Reshaping a Nanobody Against a Pseudomonas Phage Protein

The target was a protein, or possibly one domain of a protein, from a Pseudomonas bacteriophage. Its binding site combined strands and loops, with several acidic side chains alongside aromatic and aliphatic ones.

Target sequence: MGMSAALSQDLLKYYFTAGAPITRPSAWYLSLHTADPGRSGGSEVAAGTDSAYARKAISFAVADAGSDGIFEAKNSADVNMNAGAVGASYIVTHVGVWTAATGGTFLGSIQLAVPLSTVAGTINSFATGDLYFEGI

Starting nanobody sequence: QVQLVESGGGLVRPGGSLRLSCAASGSISGINVLGWYRQAPGKQRELVARIHRIQATTYADSVKGRFTISRDNAKNAVYLQMNSLKPEDTAVYYCNARRYGPEDEDYWGQGTQVTVSS

In silico complex, binder last:
């Protein structure tokens, strides 16, 4: 799991300075990536690779960490990506989270335990609780 | 409900190895996160390793390269292979299971003692 440069900066400004308010995101979107997105959200699936690809809305809830004091923001509903277009052939290694369906601010990424092979008709799906960011 | 039972703890010399097992009394197929935690006397319980259904495995910095967590869904079991053990690894080790859903579920085992001493 990796927090973006933008998110890291915003959190530090929000909690440790009296500066201008940071803009709170109003929506979140899940992206697919074929390599490590780094701190700025690179390697997102491009239209040239899969013309059906689009980011999908995702919602989060904070889970109580229980006895270990580690809280988590987990996806609160299933997320189903578009089926791969005819001719699609790629491997998803990471997912990312953004504040908009296009453009927006990259918030962070999650490395998948097992890369997901995507071809025509493949629907990459993530059940409730499968995706989460830890507040370590 | 899922009950978790740890085994495989014991006394071992520094540099030695142990393999901990955690048996679940029910299916773990719907469980999002399985993990090992440890608690030494006078200290707070700390994360050792988590194995996730989808995300990459997480390890505490103090055990990276020495410990390996694994799961076997067919046997409803999770394991912790501990190599190159050090006296500071001495603790009670607990198995933990978490299911995220409309109401989050958090299950803990009773613990198994690991003692690393010369």
């Amino acid at each position: 799991m990796g927090m973006s440069a933008a998110l890291s900066q915003d959190l530090l400004k929000y909690y440790f300075t009296a500066g201008a308010p940071i803009t709170r995101p109003s929506a979140w979107y899940l992206s697919l990536h074929t390599a490590d997105p780094g701190r700025s959200g690179g390697s997102e699936v491009a239209a040239g690779t899969d013309s059906a690809y689009a980011r999908k809305a995702i919602s989060f809830a904070v889970a109580d960490a229980g006895s270990d004091g580690i809280f988590e923001a987990k996806n609160s509903a299933d997320v189903n990506m578009n089926a791969g277009a005819v001719g699609a052939s790629y491997i998803v290694t990471h997912v990312g989270v953004w504040t908009a369906a296009t453009g927006g601010t990259f918030l962070g990424s999650i490395q998948l335990a097992v890369p997901l092979s995507t071809v025509a008709g493949t629907i990459n799906s993530f059940a409730t609780g499968d995706l989460y960011f830890e507040g370590i | 409900q899922v009950q978790l039972v740890e085994s495989g703890g014991g006394l071992v010399r520094p540099g030695g190895s142990l393999r901990l097992s955690c048996a679940a009394s029910g299916s773990i197929s719907g469980i999002n996160v399985l993990g090992w935690y440890r608690q030494a006397p006078g200290k707070q319980r700390e994360l050792v390793a988590r194995i996730h259904r989808i995300q990459a495995t997480t390890y505490a910095d103090s055990v990276k390269g020495r410990f390996t967590i694994s799961r076997d869904n067919a046997k409803n079991a999770v394991y912790l292979q501990m190599n190159s053990l050090k006296p500071e690894d001495t603790a009670v080790y607990y198995c933990n299971a978490r299911r995220y859903g409309p109401e989050d579920e958090d299950y803990w085992g009773q613990g198994t003692q690991v003692t690393v001493s010369s």

Residues are numbered sequentially along each chain, without an antibody numbering scheme. All structures and binding outcomes here were predicted by computer, and none was measured. Each variant was made from, and compared with, the best nanobody so far, called the template.

1. The variant H52S+D104R replaced CDR2 His52, which lay against target Tyr132 and hydrogen-bonded to it, and CDR3 Asp104, which paired with target Lys74. Predicted binding was essentially unchanged, and the template stayed. Ser52 only grazed Tyr132, while Arg104 formed salt bridges with target Asp68 and Glu72. Gains and losses may have cancelled.

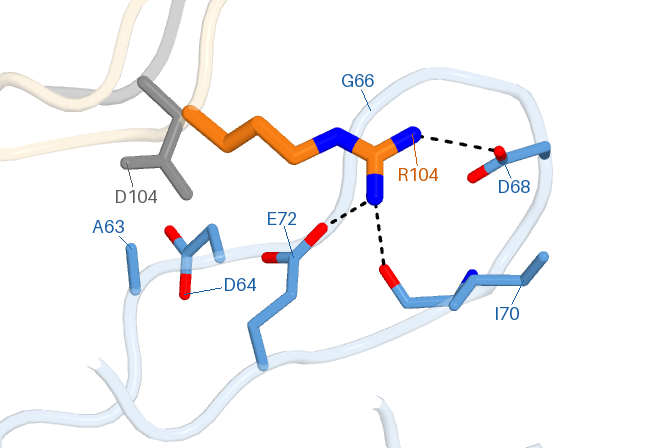
D104R near target Asp64, Asp68, Ile70 and Glu72, with the old binder overlaid on the new pose, the old side chain gray, the new one orange and target residues blue. Dashes in these pictures mark polar contacts in a single prediction; only those that persist from model to model count as bonds in the text.

2. R98I removed a CDR3 arginine that formed salt bridges with target Asp68 and Glu72 and hydrogen-bonded to the backbone of target Ala65. The variant was predicted to bind more weakly and was dropped. It could not be placed reliably on the target, plausibly because isoleucine lacks arginine's reach, charge and side-chain hydrogen-bond donors.

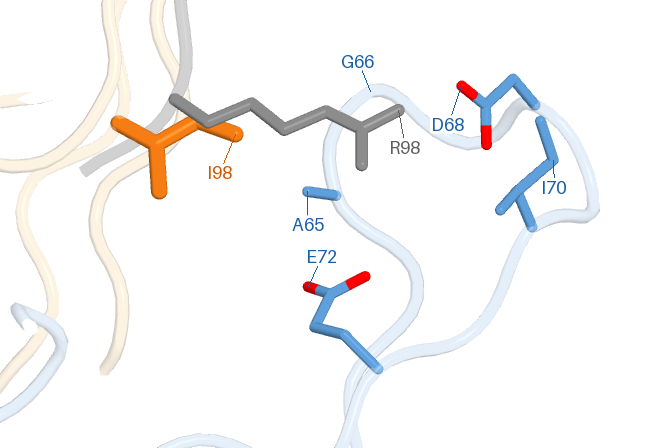
R98I with target Ala65, Asp68 and Glu72.

3. H52Y exchanged the histidine resting on target Tyr132 for a larger ring. Predicted binding improved, and this variant became the template. Tyr52 kept the packing against Tyr132 and hydrogen-bonded to target Glu134. Tyrosine probably suited the spot because it could cover an aromatic neighbor while extending a hydroxyl to an acidic one.

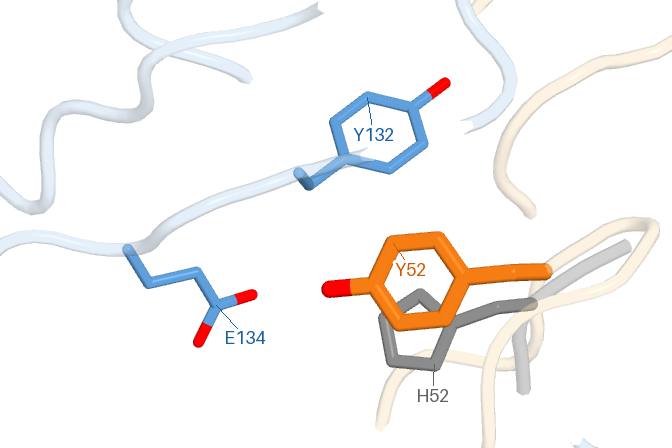
H52Y with target Tyr132 and Glu134.

4. A56L enlarged a CDR2 residue that touched target Gln111 and shared a backbone hydrogen bond with it. There was no appreciable change in predicted binding, so Ala56 remained. Leucine made the same contacts, consistent with a main-chain bond that depends little on the side chain.

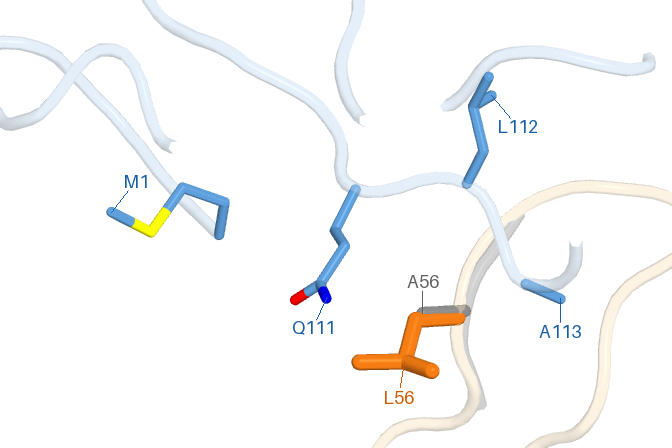
A56L with target Gln111, Leu112 and Ala113.

5. G30S altered a CDR1 glycine that had no consistent contact with the target. Predicted binding held level, and the swap was not kept. Serine also stayed clear of the target, which likely explains the indifference.

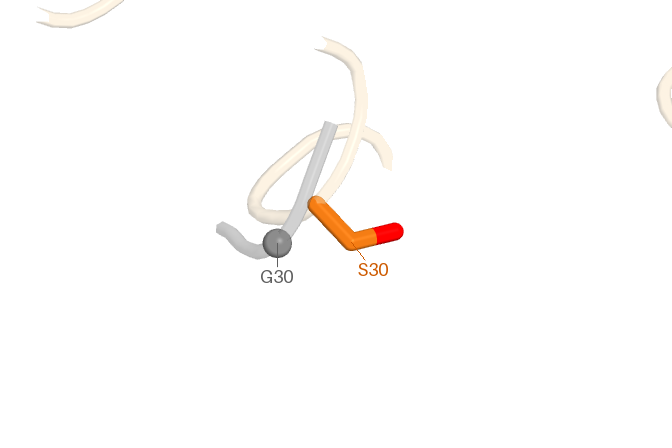
G30S, with no target residue near enough to be drawn.

6. R50V+Y52K changed two CDR2 residues. Arg50 formed salt bridges with target Asp68, Glu72 and Glu134, while Tyr52 contacted target Tyr132 and Glu134. Predicted binding was sharply reduced, and the pair was discarded. No dependable pose emerged. Losing either the arginine amid these acids or the aromatic packing could have been responsible.

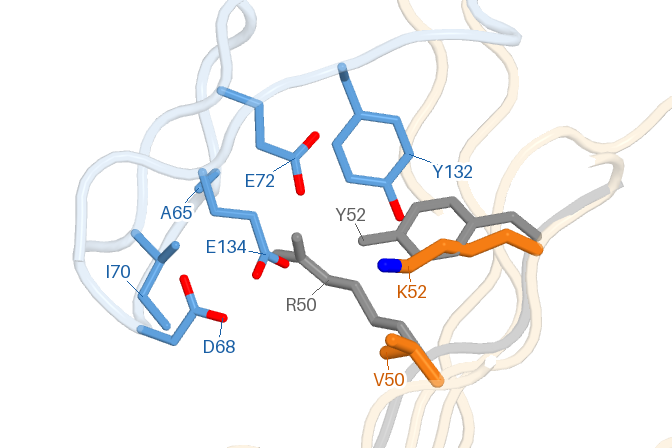
R50V+Y52K with target Asp68, Glu72, Tyr132 and Glu134.

7. I54Y replaced a CDR2 isoleucine that nestled against target Phe126 and Asp130 and made a backbone hydrogen bond with target Ala113. This variant was predicted to bind far more weakly, so Ile54 stayed. Its position on the target was uncertain. The bulkier tyrosine may not have fitted without pulling the paired backbones apart.

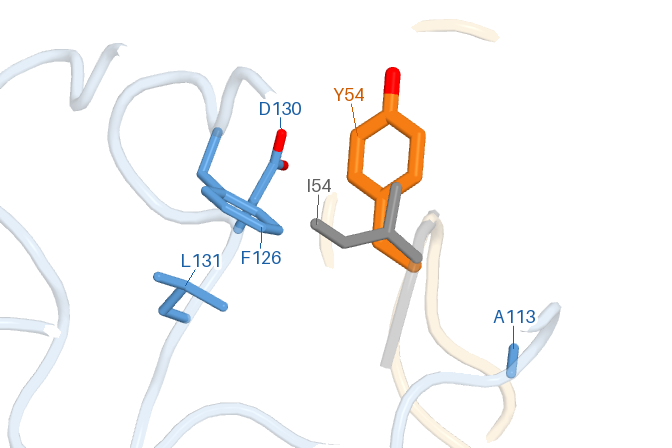
I54Y with target Ala113, Phe126, Asp130 and Leu131.

8. T57P+D106N involved CDR2 Thr57, which had no regular target partner, and CDR3 Asp106, which just brushed target Gly66. Predicted binding improved, and both swaps entered the template. Neither new residue added a contact. Elsewhere, Tyr52 took over from the binder's Tyr100 in hydrogen-bonding to target Glu72, and Asp104 lost its salt bridge to target Lys74. The contacts offer no clear explanation, though proline may have stiffened the loop, or removing a negative charge may have eased the approach to an acidic site.

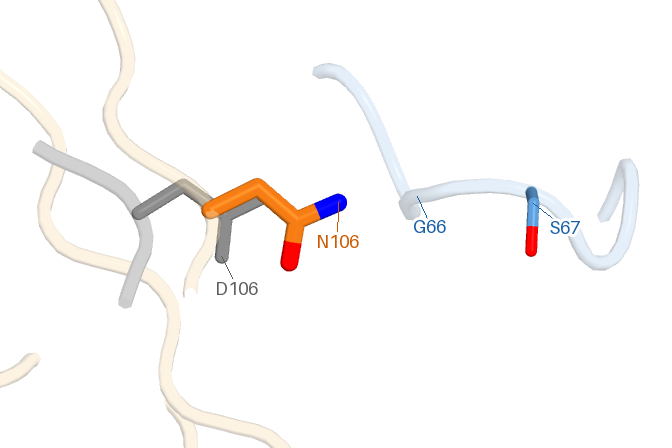
D106N with target Gly66 and Ser67.

9. A56L was applied to the updated template, in which Ala56 still paired with target Gln111. Predicted binding was about the same, and the swap was left out. Leu56 also reached target Ala113, and Ile54 touched target Leu131, but Arg98 lost its hydrogen bond to the backbone of target Ala65, perhaps offsetting the extra packing.

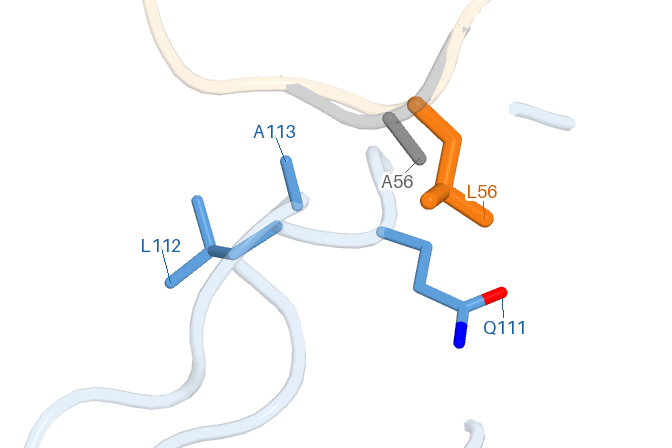
A56L beside target Gln111, Leu112 and Ala113.

10. Q55Y replaced a CDR2 glutamine that lay against target Ile110 and Tyr132 and hydrogen-bonded to the Tyr132 backbone. Predicted binding fell steeply, and Gln55 was retained. The variant had no trustworthy pose. A rigid ring probably could not reproduce the slender amide's fit and hydrogen bond.

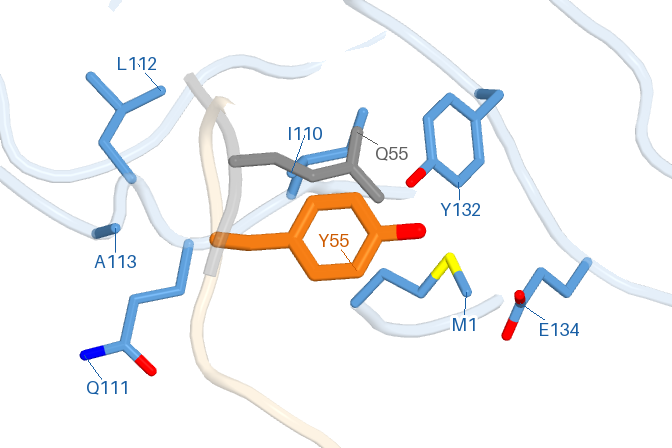
Q55Y with target Ile110, Gln111, Tyr132 and Glu134.

11. Y52L+R53N changed Tyr52, which contacted target Glu72 and Tyr132, and Arg53, which paired with target Asp130 and hydrogen-bonded to the backbone of target Thr128. Much weaker binding was predicted, and the template stood. The complex could not be modelled with confidence. Leucine has no hydroxyl and asparagine no charge, but their separate effects were not resolved.

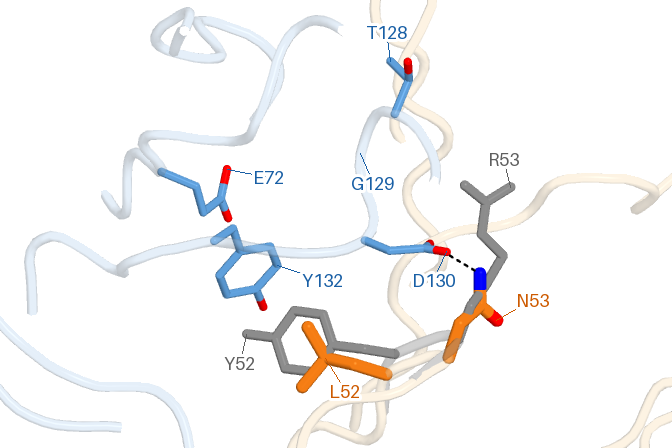
Y52L+R53N with target Glu72, Thr128, Asp130 and Tyr132.

12. A56L+E105Y combined the swap beside target Gln111 with one at CDR3 Glu105, which made no lasting target contact. Predicted binding was effectively unchanged, and neither was adopted. The contacts shifted as they had in variant 9, and Tyr105 found no partner, suggesting that it contributed little.

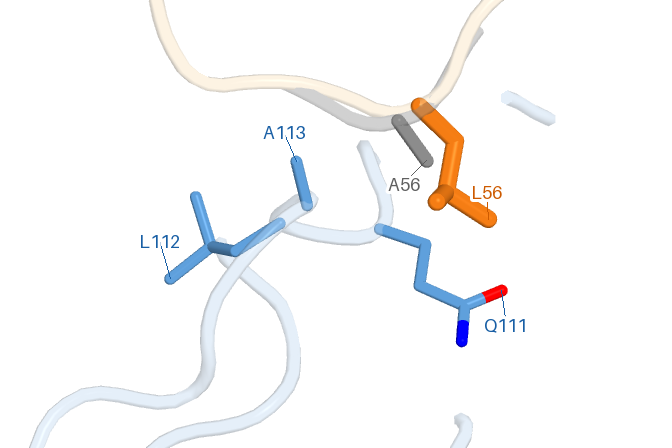
A56L, from A56L+E105Y, with target Gln111, Leu112 and Ala113.

13. A56L+R99D joined the swap beside target Gln111 to a charge reversal at CDR3 Arg99, which had no stable target contact. The variant was predicted to bind more tightly and became the template. Leu56 reached target Ala113, while the binder's Val33 and Tyr37 gained contacts with target Ala65 and Gly66, respectively. Arg50 lost its salt bridge to target Glu134. Because A56L alone had been neutral, the gain appeared to require R99D, at least in leucine's company. Asp99 did not engage the target, so it may have acted by reshaping CDR3.

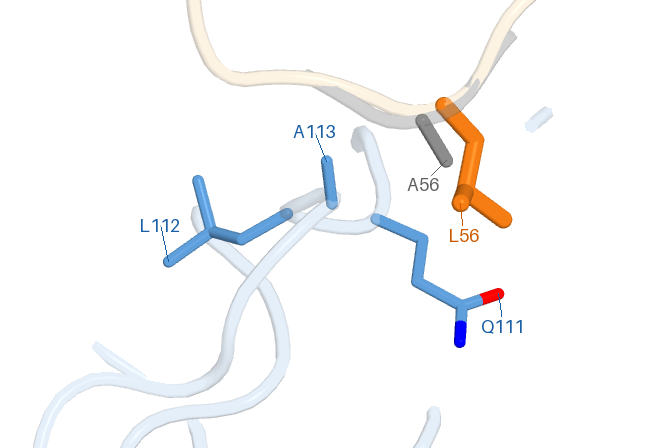
A56L, from A56L+R99D, with target Gln111, Leu112 and Ala113.

14. Q55I+R98K altered two residues that hydrogen-bonded to the target backbone, Gln55 at Tyr132 and Arg98 at Asp64 and Ala65. Predicted binding was reduced, and the variant was set aside. Both replacements preserved the packing but lost the hydrogen bonds, and the recently gained contacts of Val33 and Tyr37 disappeared. Similar size or charge seemed insufficient, although either swap could have caused the decline.

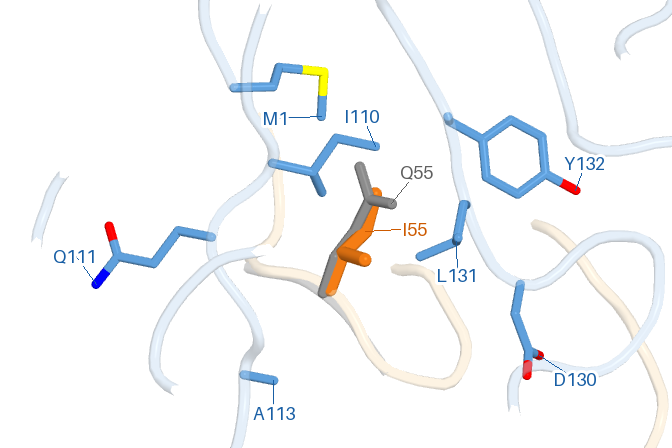
Q55I with target Ile110, Gln111 and Tyr132.

15. R50K+Y52R replaced Arg50, which now bridged target Asp64, Asp68 and Glu72 and contacted target Ile70, and Tyr52, which lay against target Glu72 and Tyr132. A large drop in predicted binding left the template in place. Lys50 paired with target Asp68 and Glu134, and Arg52 with Glu72 and Glu134, but the links to Asp64 and Ile70 were gone, as were the new Val33 and Tyr37 contacts. Side-chain geometry apparently mattered more than added positive charge.

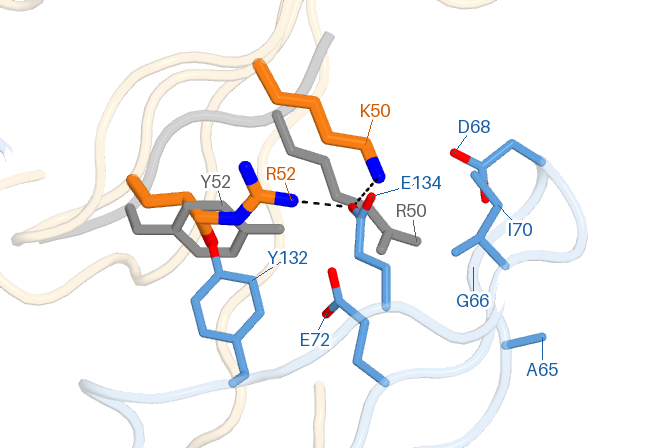
R50K+Y52R with target Asp68, Ile70, Glu72, Tyr132 and Glu134.

16. V33Q+Q55K changed CDR1 Val33, which touched target Ala65 and Tyr132, and Gln55, which contacted target Ile110 and Tyr132. Predicted binding was greatly reduced, and neither swap was kept. No reliable binding arrangement was found. A longer polar residue at 33 or a charge at 55 may have disturbed the close packing around Tyr132.

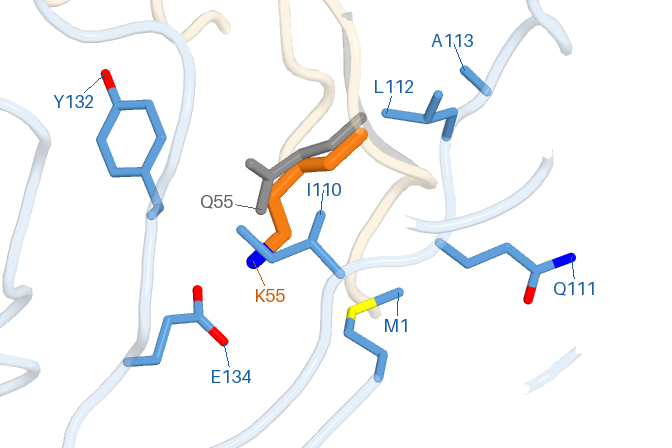
Q55K with target Ile110, Gln111, Tyr132 and Glu134.

17. L56F+Y100I replaced Leu56, beside target Gln111 and Ala113, and CDR3 Tyr100, which spanned target Ala63, Ala65, Lys74 and Tyr132. This variant was predicted to bind more weakly and was not adopted. Phe56 kept the backbone bond to Gln111 but lost Ala113, and Ile100 made no sustained contact. Losing the broad tyrosine ring seems the likelier cause, though the swaps were not tested apart.

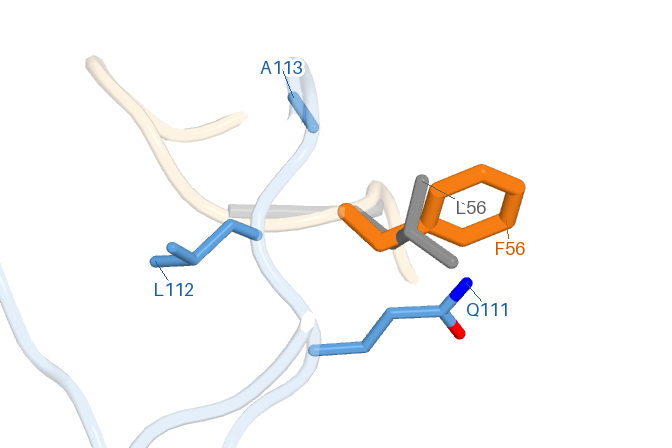
L56F with target Gln111, Leu112 and Ala113.

The best design overall was variant 13, carrying H52Y+A56L+T57P+R99D+D106N. It was predicted to bind far more tightly than the starting nanobody, with a confidently modelled interface.

Final nanobody sequence: QVQLVESGGGLVRPGGSLRLSCAASGSISGINVLGWYRQAPGKQRELVARIYRIQLPTYADSVKGRFTISRDNAKNAVYLQMNSLKPEDTAVYYCNARDYGPEDENYWGQGTQVTVSS

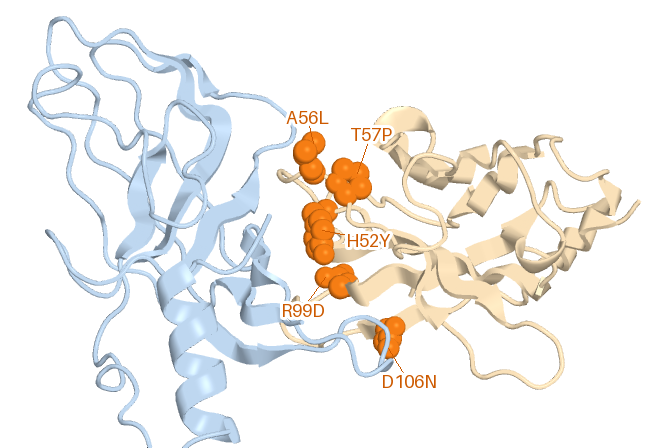
The whole final complex, with the target pale blue, the binder pale orange and side chains that differ from the start shown as orange spheres.

For this target, the predictions favored arginine at binder position 50, facing target Asp64, Asp68 and Glu72, and at 98, bonding to the nearby loop backbone. Binder Arg53 supplied a further salt bridge to target Asp130. Around target Tyr132, they favored tyrosines at 52 and 100, a compact valine at 33 and a glutamine amide at 55. Binder residues 54 and 56 bonded to the target backbone, with isoleucine preferred over tyrosine at 54 and either alanine or leucine accepted at 56. Pro57, Asp99 and Asn106 arrived in improved variants, probably acting indirectly.

The predictions argued against large rings at 54 or 55 and against isoleucine at 98. Variants that replaced Arg50, Tyr52, Arg53 or Tyr100 also fared worse, though always with a second swap present. Positive charge alone did not appear to satisfy this acidic site, which seemed to need side chains of the right shape and hydrogen-bonding reach.